Mutating a minibinder against YjhB

The target was the ADP-ribose pyrophosphatase YjhB, a NUDIX family enzyme from Paenibacillaceae.

Target sequence: MRIACSAGGFIVNDNKVLLVQITYGANKGYWMLPGGFVEEGESFEEAAIREVKEETGLYAIPTRLIGVRTGFKERPDELEHGIYFIFEMEVLSGELVADGSEISEVKYVPIPDVLAHPQVVGLTKEIVRSYQHASQSSGLSRTASEIQTNNKYAKYKVYSLME

Starting minibinder sequence: NRRARRMRLLQRLRREVRRRNANGASDSDDDADGIGSDEGRNFHIRRLLKRMLKEEPDLTPEERAIIIEILQMLA

This is the structural model for those sequences.
């Protein structure tokens, strides 16, 4: 069994969502949240930070966990389980610059336009719709305190109910 | 150690790309959220390896040869 971990960023500014336009696959020309695969030795948070920076030019940090997508593909010689964490993120610096290879364009898109657009991927629409109806205290927040464990973990992170 | 871990990663990535190439390009696994596709995985691997070439000053000749082989398979 293979496990594929991914992380993405949800950034809202002035009722607009940051989206990227992809250049590959059956979804070529479609818009989605910035994100990608978690690398060896990388936390999900670090992957989200890196992918947002690489794809959009922005340095942003996670504020809460607002979505998890899971699923698997049954292939002739393997099962592949996908796990995708979607973080709301706060922009700290940078200017919009698409990476020019995987991503052809990056822009803020008004929420109504995201929901109406035929070339925004379905998962992105669902996350935007969920955000639109959620309270500001919804989602999971990272604990601020160090949690004691009997086993040593690298990059140990806990997301739990807000408030 | 870090170097041993890096070599194992490179060998794993090479096996992954060889397997995908042997299975052909007829796989229609592009999904609706764009995050799980084989083409997206290939772009990720290419980006990772190019970054290693640029930013890892202590790559051995063996590691460099494996990286170049993978990049050629993905070209």
């Amino acid at each position: 069994m293979r496990i594929a971990c991914s992380a993405g960023g949800f950034i809202v500014n002035d009722n607009k969502v940051l989206l990227v336009q992809i250049t590959y696959g059956a979804n070529k020309g479609y818009w989605m949240l910035p994100g990608g695969f978690v690398e060896e030795g990388e936390s999900f948070e670090e992957a989200a930070i890196r992918e947002v920076k690489e794809e959009t030019g922005l340095y942003a940090i996670p504020t809460r966990l607002i979505g998890v997508r899971t699923g698997f593909k049954e292939r002739p010689d393997e099962l592949e389980h996908g796990i995708y964490f979607i973080f709301e993120m706060e922009v700290l610096s940078g200017e919009l610059v698409a990476d020019g290879s995987e991503i052809s364009e990056v822009k803020y898109v008004p929420i109504p336009d995201v929901l109406a657009h035929p070339q925004v991927v379905g998962l992105t629409k669902e996350i935007v719709r969920s955000y639109q109806h959620a309270s500001q205290s919804s989602g999971l927040s990272r604990t601020a305190s160090e949690i004691q464990t009997n086993n040593k973990y690298a990059k140990y992170k806990v997301y739990s109910l807000m408030e | 150690n870090r170097r041993a871990r890096r070599m194992r990663l490179l060998q794993r990535l090479r096996r992954e790309v060889r397997r995908r190439n042997a299975n052909g390009a007829s796989d229609s696994d592009d999904d609706a959220d764009g995050i799980g596709s084989d083409e997206g995985r290939n772009f990720h691997i290419r980006r990772l390896l190019k970054r290693m070439l640029k930013e890892e000053p202590d790559l051995t000749p063996e590691e460099r040869a494996i990286i170049i082989e993978i990049l050629q398979m993905l070209a």

Every structure and binding outcome described here was predicted by computation, and none was measured.

Round 1 made the mutation R47->E in the binder's second helix, which was expected to reduce affinity. The arginine had formed salt bridges with target E51, E54 and E102, despite lying near target R50. The variant could not be placed reliably on the target, plausibly because glutamate brought a negative charge to an acidic patch. The starting sequence remained the working design.

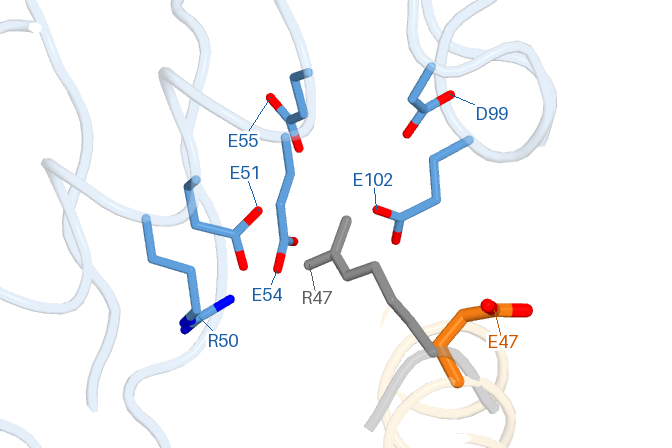
R47->E near target E51, E54 and E102, with the old side chain in gray, the new one in orange and target residues in blue. Throughout, dashed lines are the polar contacts of just the one model drawn; the text follows the consensus of the predictions, so the two can differ.

Round 2 tried R51->E, one turn along the same helix, and a large drop in affinity was expected. Binder R51 had paired with target E39 and E54, also close to target R50. No dependable binding arrangement emerged with glutamate, which probably turned those attractions into repulsions. R51 was retained.

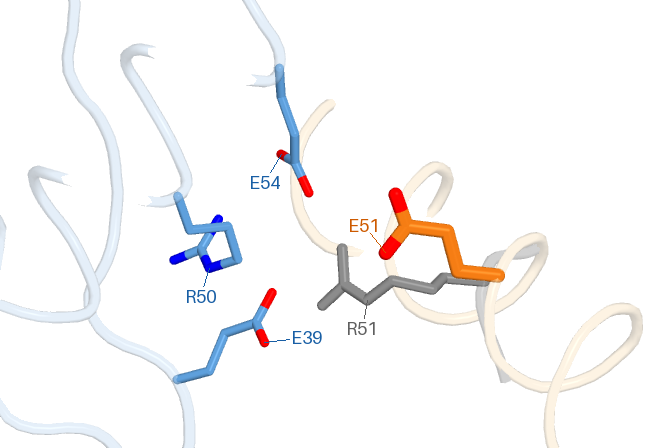
R51->E laid onto the earlier design's pose, beside target E39, R50 and E54.

In round 3, F43->Y left predicted affinity about the same. Both rings rested against target Y24 and E102 from the second helix. The added hydroxyl found no new partner, and the mutation was not kept.

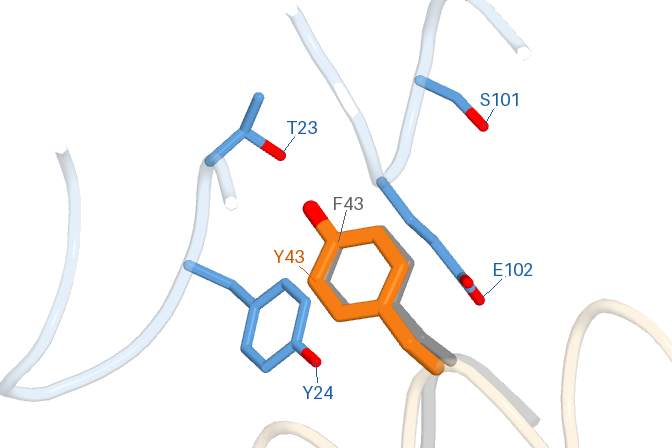
F43->Y with target Y24 and E102.

Round 4 combined A32->D + R47->K, with no appreciable effect on expected affinity. In the binder's loop, aspartate only grazed target N27, V121 and G122, as alanine had. Lysine preserved the salt bridges to target E51, E54 and E102, though not the packing against E54. Set beside round 1, this suggested that positive charge mattered more at position 47 than arginine's exact shape. Neither mutation was carried forward.

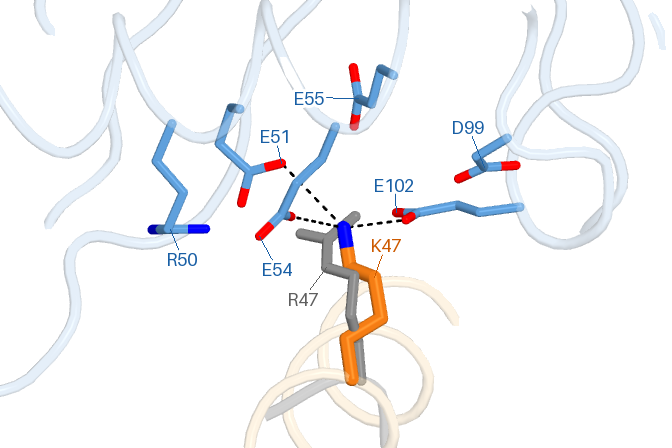
R47->K among target E51, E54 and E102.

Round 5 placed R41->Y + H44->F in the second helix, and affinity was expected to hold steady. Tyrosine kept the contact with target F37 while removing a positive charge near target R2. Phenylalanine, like histidine, lay against target F37 and E39. The binder's first helix gained some packing, but its E16 came near the like-charged target E80, so gains and costs may have cancelled. The working design was unchanged.

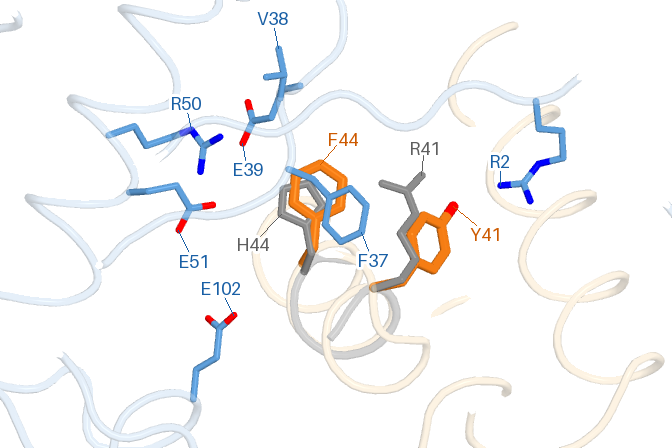
R41->Y + H44->F near target R2, F37 and E39.

R8->A + S28->D, in round 6, made little difference to predicted affinity. Position 8, in the first helix, had no lasting target contact with either side chain. Loop position 28 went from having none to brushing target A26. Both seemed peripheral to the interface, and the pair was set aside.

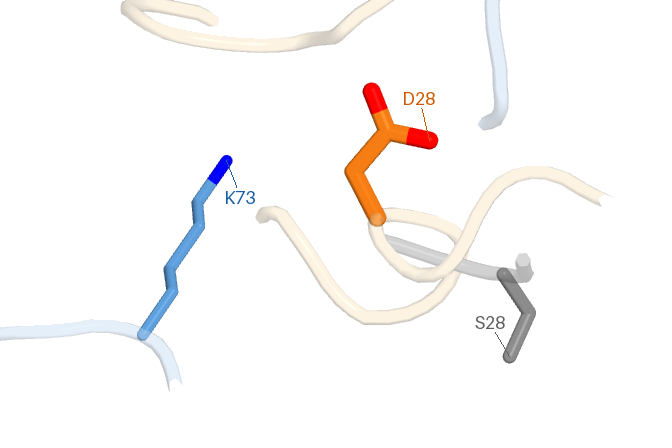
S28->D with target K73, the old binder laid onto the new pose.

Round 7 introduced D31->H in the loop, which was expected to enhance affinity. Aspartate had offered a backbone hydrogen bond to target N27. Histidine hydrogen-bonded to target N27 and Y30, packed against Y30, and made a backbone-to-backbone hydrogen bond with target G122. A ring able both to pack and to hydrogen-bond appeared to suit this partly aromatic, partly polar site, although binder D33, I35 and E39 each lost some packing. This variant became the working design.

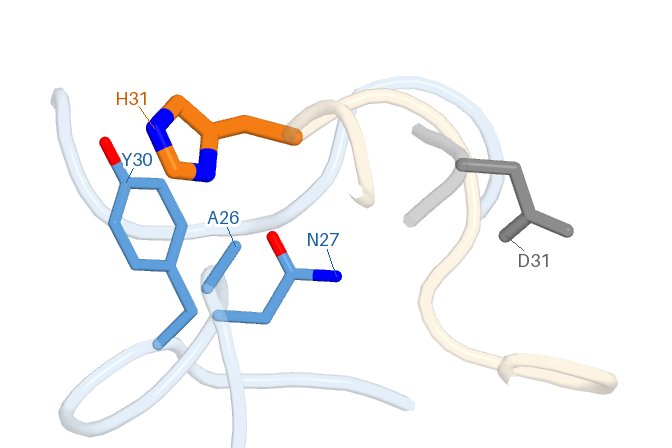
D31->H beside target A26, N27 and Y30, the old binder laid onto the new pose.

Round 8 tested S37->Y + F43->E, a pair expected to reduce affinity sharply. The small loop serine had lightly touched target Y24, F37 and K73, while binder F43 had rested on target Y24 and E102. The variant had no trustworthy pose. Crowding by tyrosine and repulsion between glutamate and E102 were both possible, but this round could not separate them. Both mutations were dropped.

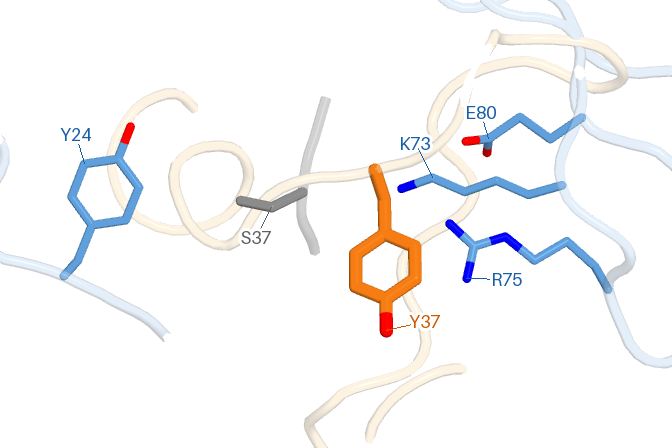
S37->Y laid onto the earlier design's pose, near target Y24, K73, R75 and E80.

Round 9 took F43->E alone, and expected affinity stayed roughly level. Glutamate still packed against target Y24 and E102, despite sharing the latter's charge, and binder R19 gained contacts with target D77 and E78. That tolerance pointed to S37->Y, alone or in combination, as the likely source of the previous loss. The working design kept F43.

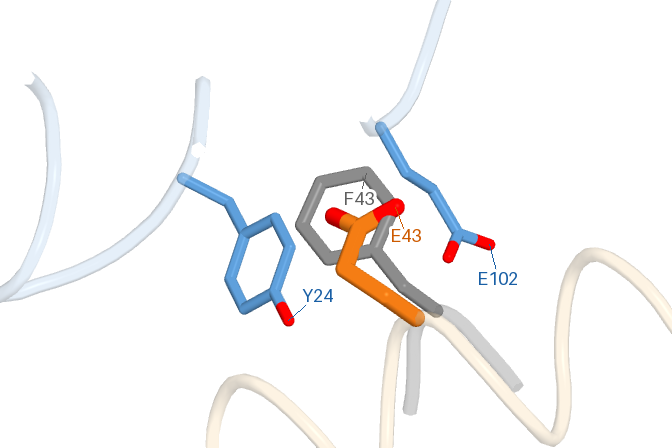
F43->E with target Y24 and E102.

With N23->Y in round 10, no real change in affinity was expected. The first-helix asparagine had only skimmed target P76, whereas tyrosine lay against P76 and D77 and hydrogen-bonded to D77. The richer contacts did not explain the flat result, and the mutation was not adopted.

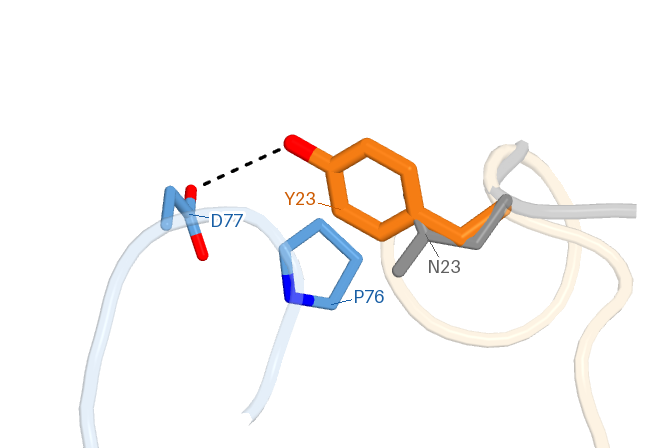
N23->Y beside target P76 and D77.

Round 11 paired D33->I + R47->L, and predicted affinity fell steeply. Loop residue D33 had formed a salt bridge with target R69, and binder R47 had engaged target E51, E54, E55 and E102. Hydrophobic side chains could not supply those charge pairs, and the complex could not be modelled with confidence. Either substitution might have been responsible, and neither was kept.

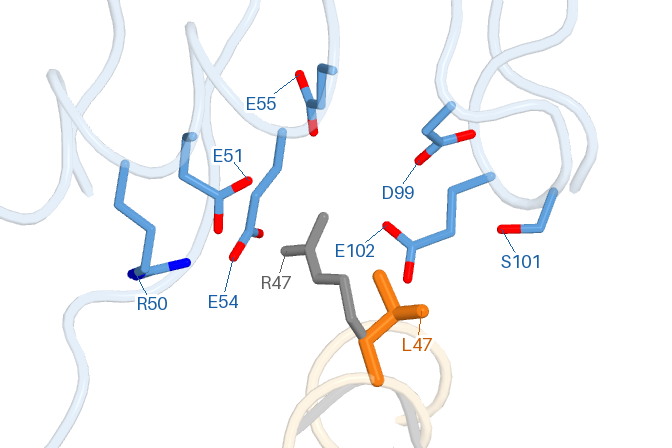
R47->L laid onto the earlier design's pose, among target E51, E54, E55 and E102.

Round 12 brought in L9->Y + A25->Y, together expected to enhance affinity. In the first helix, tyrosine packed against target E40, which leucine had hardly reached. In the loop, alanine had made no stable contact, but Y25 lay along target R75, P76 and D77 and hydrogen-bonded to D77. Binder R19 and N23 also gained contacts with target D77, and R19 formed a salt bridge with target E78. The larger side chains probably helped by extending the interface, although neither was tested alone. Both entered the working design.

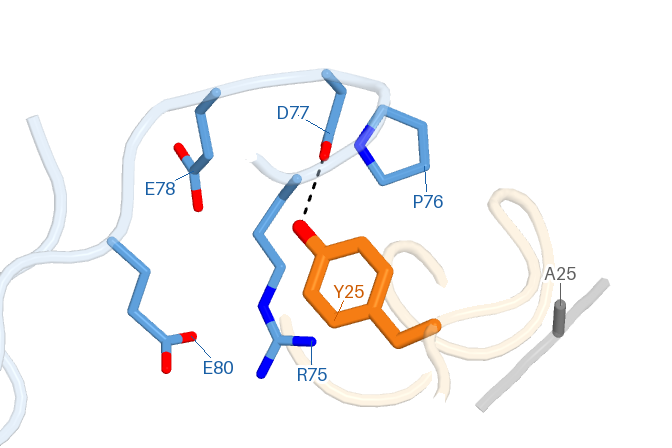
A25->Y near target R75, P76 and D77, the old binder laid onto the new pose.

In round 13, the loop mutations A32->L + G36->W were expected to enhance affinity. Leucine retained alanine's backbone hydrogen bonds with target G122 and L123 and added packing against G122. Glycine had made just a backbone hydrogen bond to target K73. Tryptophan kept it, hydrogen-bonded to target E80, and spread across the target's strands at A4, R69, G71, F72, K73, E80, H81 and G82.

Elsewhere, binder R41 gained a salt bridge with target E80 and binder I35 regained packing with target M32, while some contacts lapsed, including the backbone hydrogen bond from I35 to target R69. The indole's filling of space left empty by glycine was a plausible explanation, but leucine's share was unresolved. Both mutations were carried forward.

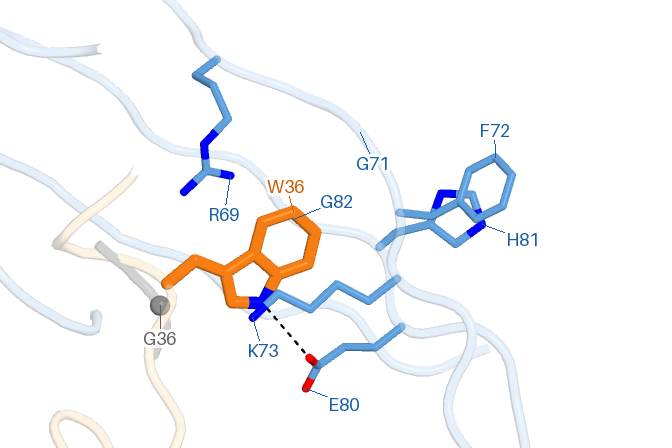
G36->W with target R69, G71, F72, K73, E80, H81 and G82.

Round 14 tried G40->L in the second helix, which was expected to reduce affinity. Glycine had made only glancing contact with target Y24 and F37, and leucine packed against both. Binder E39 gained a hydrogen bond to the backbone of target G25, while binder H31 lost its bond to the backbone of target A26. The extra bulk may have shifted the loop's seating, though the contacts gave no clear cause. Glycine stayed.

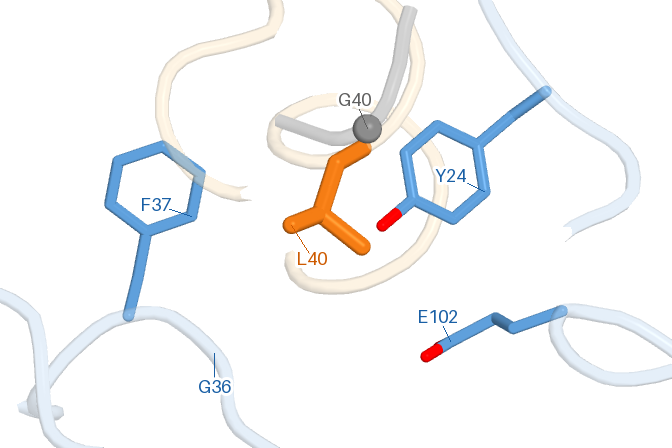
G40->L near target Y24 and F37.

For D33->E + W36->Y, in round 15, a large reduction in affinity was expected. Glutamate preserved the salt bridge with target R69. Tyrosine packed against target A4, F37, K73 and G82 and hydrogen-bonded to the target backbone at E80, H81 and G82, but lost much of tryptophan's packing, including that on R69, G71 and F72. Binder N23 and Y25 also lost their hydrogen bonds to target D77. Although both mutations were chemically conservative, the smaller ring, the longer acid or both may have disturbed the fit. The pair was discarded.

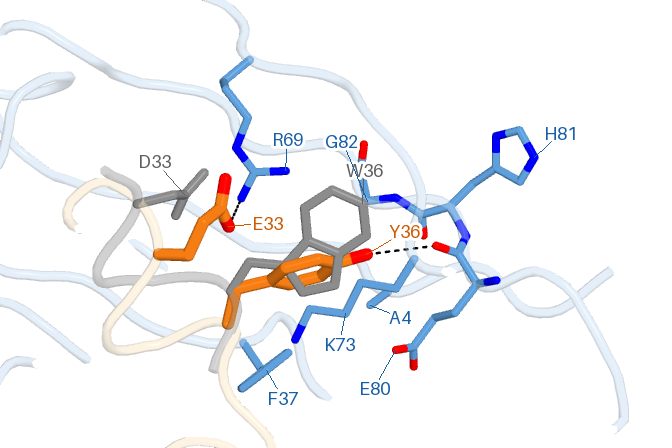
D33->E + W36->Y with target A4, F37, R69, K73 and G82.

Round 16 made W36->D, and affinity was expected to decline. Aspartate formed salt bridges with target R69 and K73, touched target F37 and kept the backbone hydrogen bond to K73. The broad packing across the strands disappeared, as did the contacts of binder L32's packing with target G122 and binder R41's salt bridge with target E80. New charge pairs apparently could not replace the indole's coverage. Because L32 was still present, this supported a contribution from tryptophan itself, which was retained.

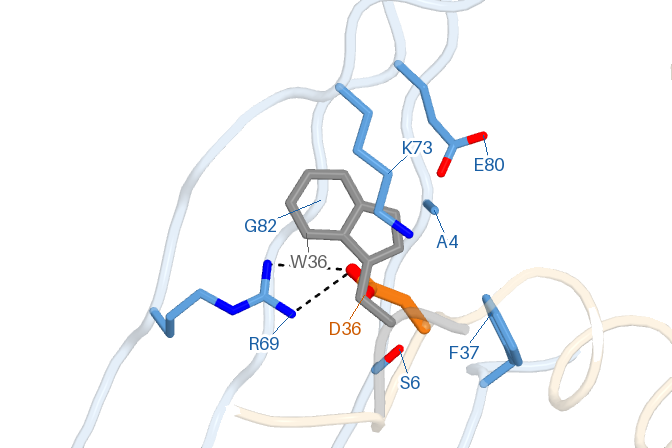
W36->D near target F37, R69 and K73.

Round 17 tested R47->Y, which was expected to reduce affinity greatly. Arginine's salt bridges to target E51, E54 and E102 vanished, and tyrosine found no stable contact in their place. New packing between binder F43 and target S101 evidently did not compensate. As in the earlier variants at this position, the acidic patch seemed to call for a positive side chain. The mutation was not kept.

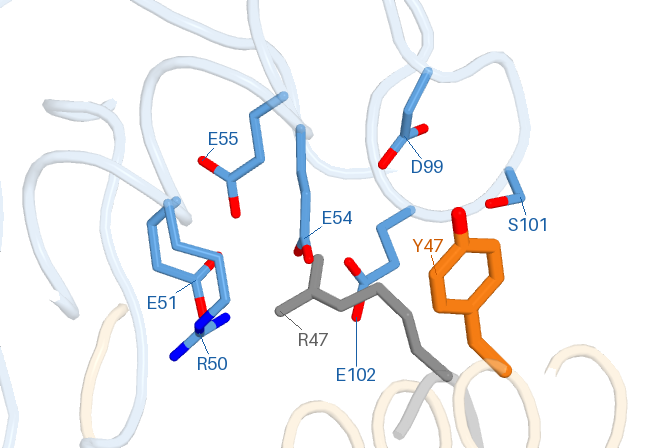
R47->Y among target E51, E54 and E102.

The best design overall was the working design from round 13, carrying L9->Y + A25->Y + D31->H + A32->L + G36->W. Its interface was modelled with confidence, and its expected affinity was far higher than that of the starting design.

Final sequence: NRRARRMRYLQRLRREVRRRNANGYSDSDDHLDGIWSDEGRNFHIRRLLKRMLKEEPDLTPEERAIIIEILQMLA

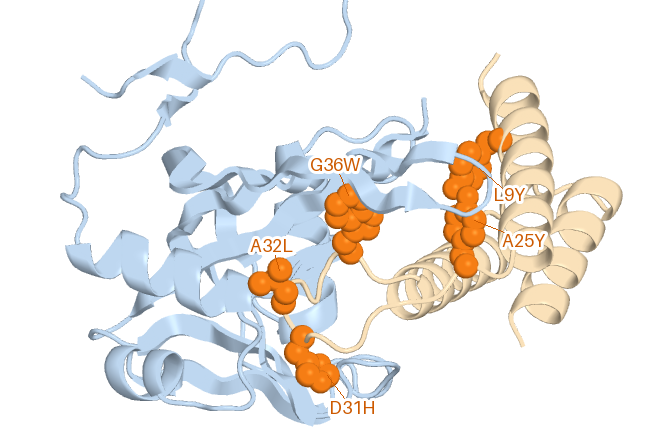
The whole final complex, with the target in pale blue, the binder in pale orange and the side chains that differ from the start as orange spheres.

Against this target, the predictions favored a binder with positive side chains on its second helix and closely fitted rings in its loop. Position 47 needed arginine or lysine opposite target E51, E54 and E102, and position 51 favored arginine opposite target E39 and E54. In the loop, histidine was favored at 31, beside target N27 and Y30, and tryptophan at 36, across the target's strands. Tyrosines at 9 and 25 were favored as a pair, while leucine at 32 was introduced only alongside the tryptophan. Aspartate at 33, facing target R69, was the cautious choice, since both variants that replaced it fared far worse, though each carried another mutation.

The predictions argued against removing the positive charge at binder position 47, reversing it at 51, replacing the tryptophan at 36 with the smaller residues tried, and adding bulk at 40 or, less certainly, 37. Position 43 was more forgiving, accepting tyrosine or glutamate. Extra contact alone was an unreliable guide, since it left predicted affinity level at position 23 and accompanied a decline at position 40.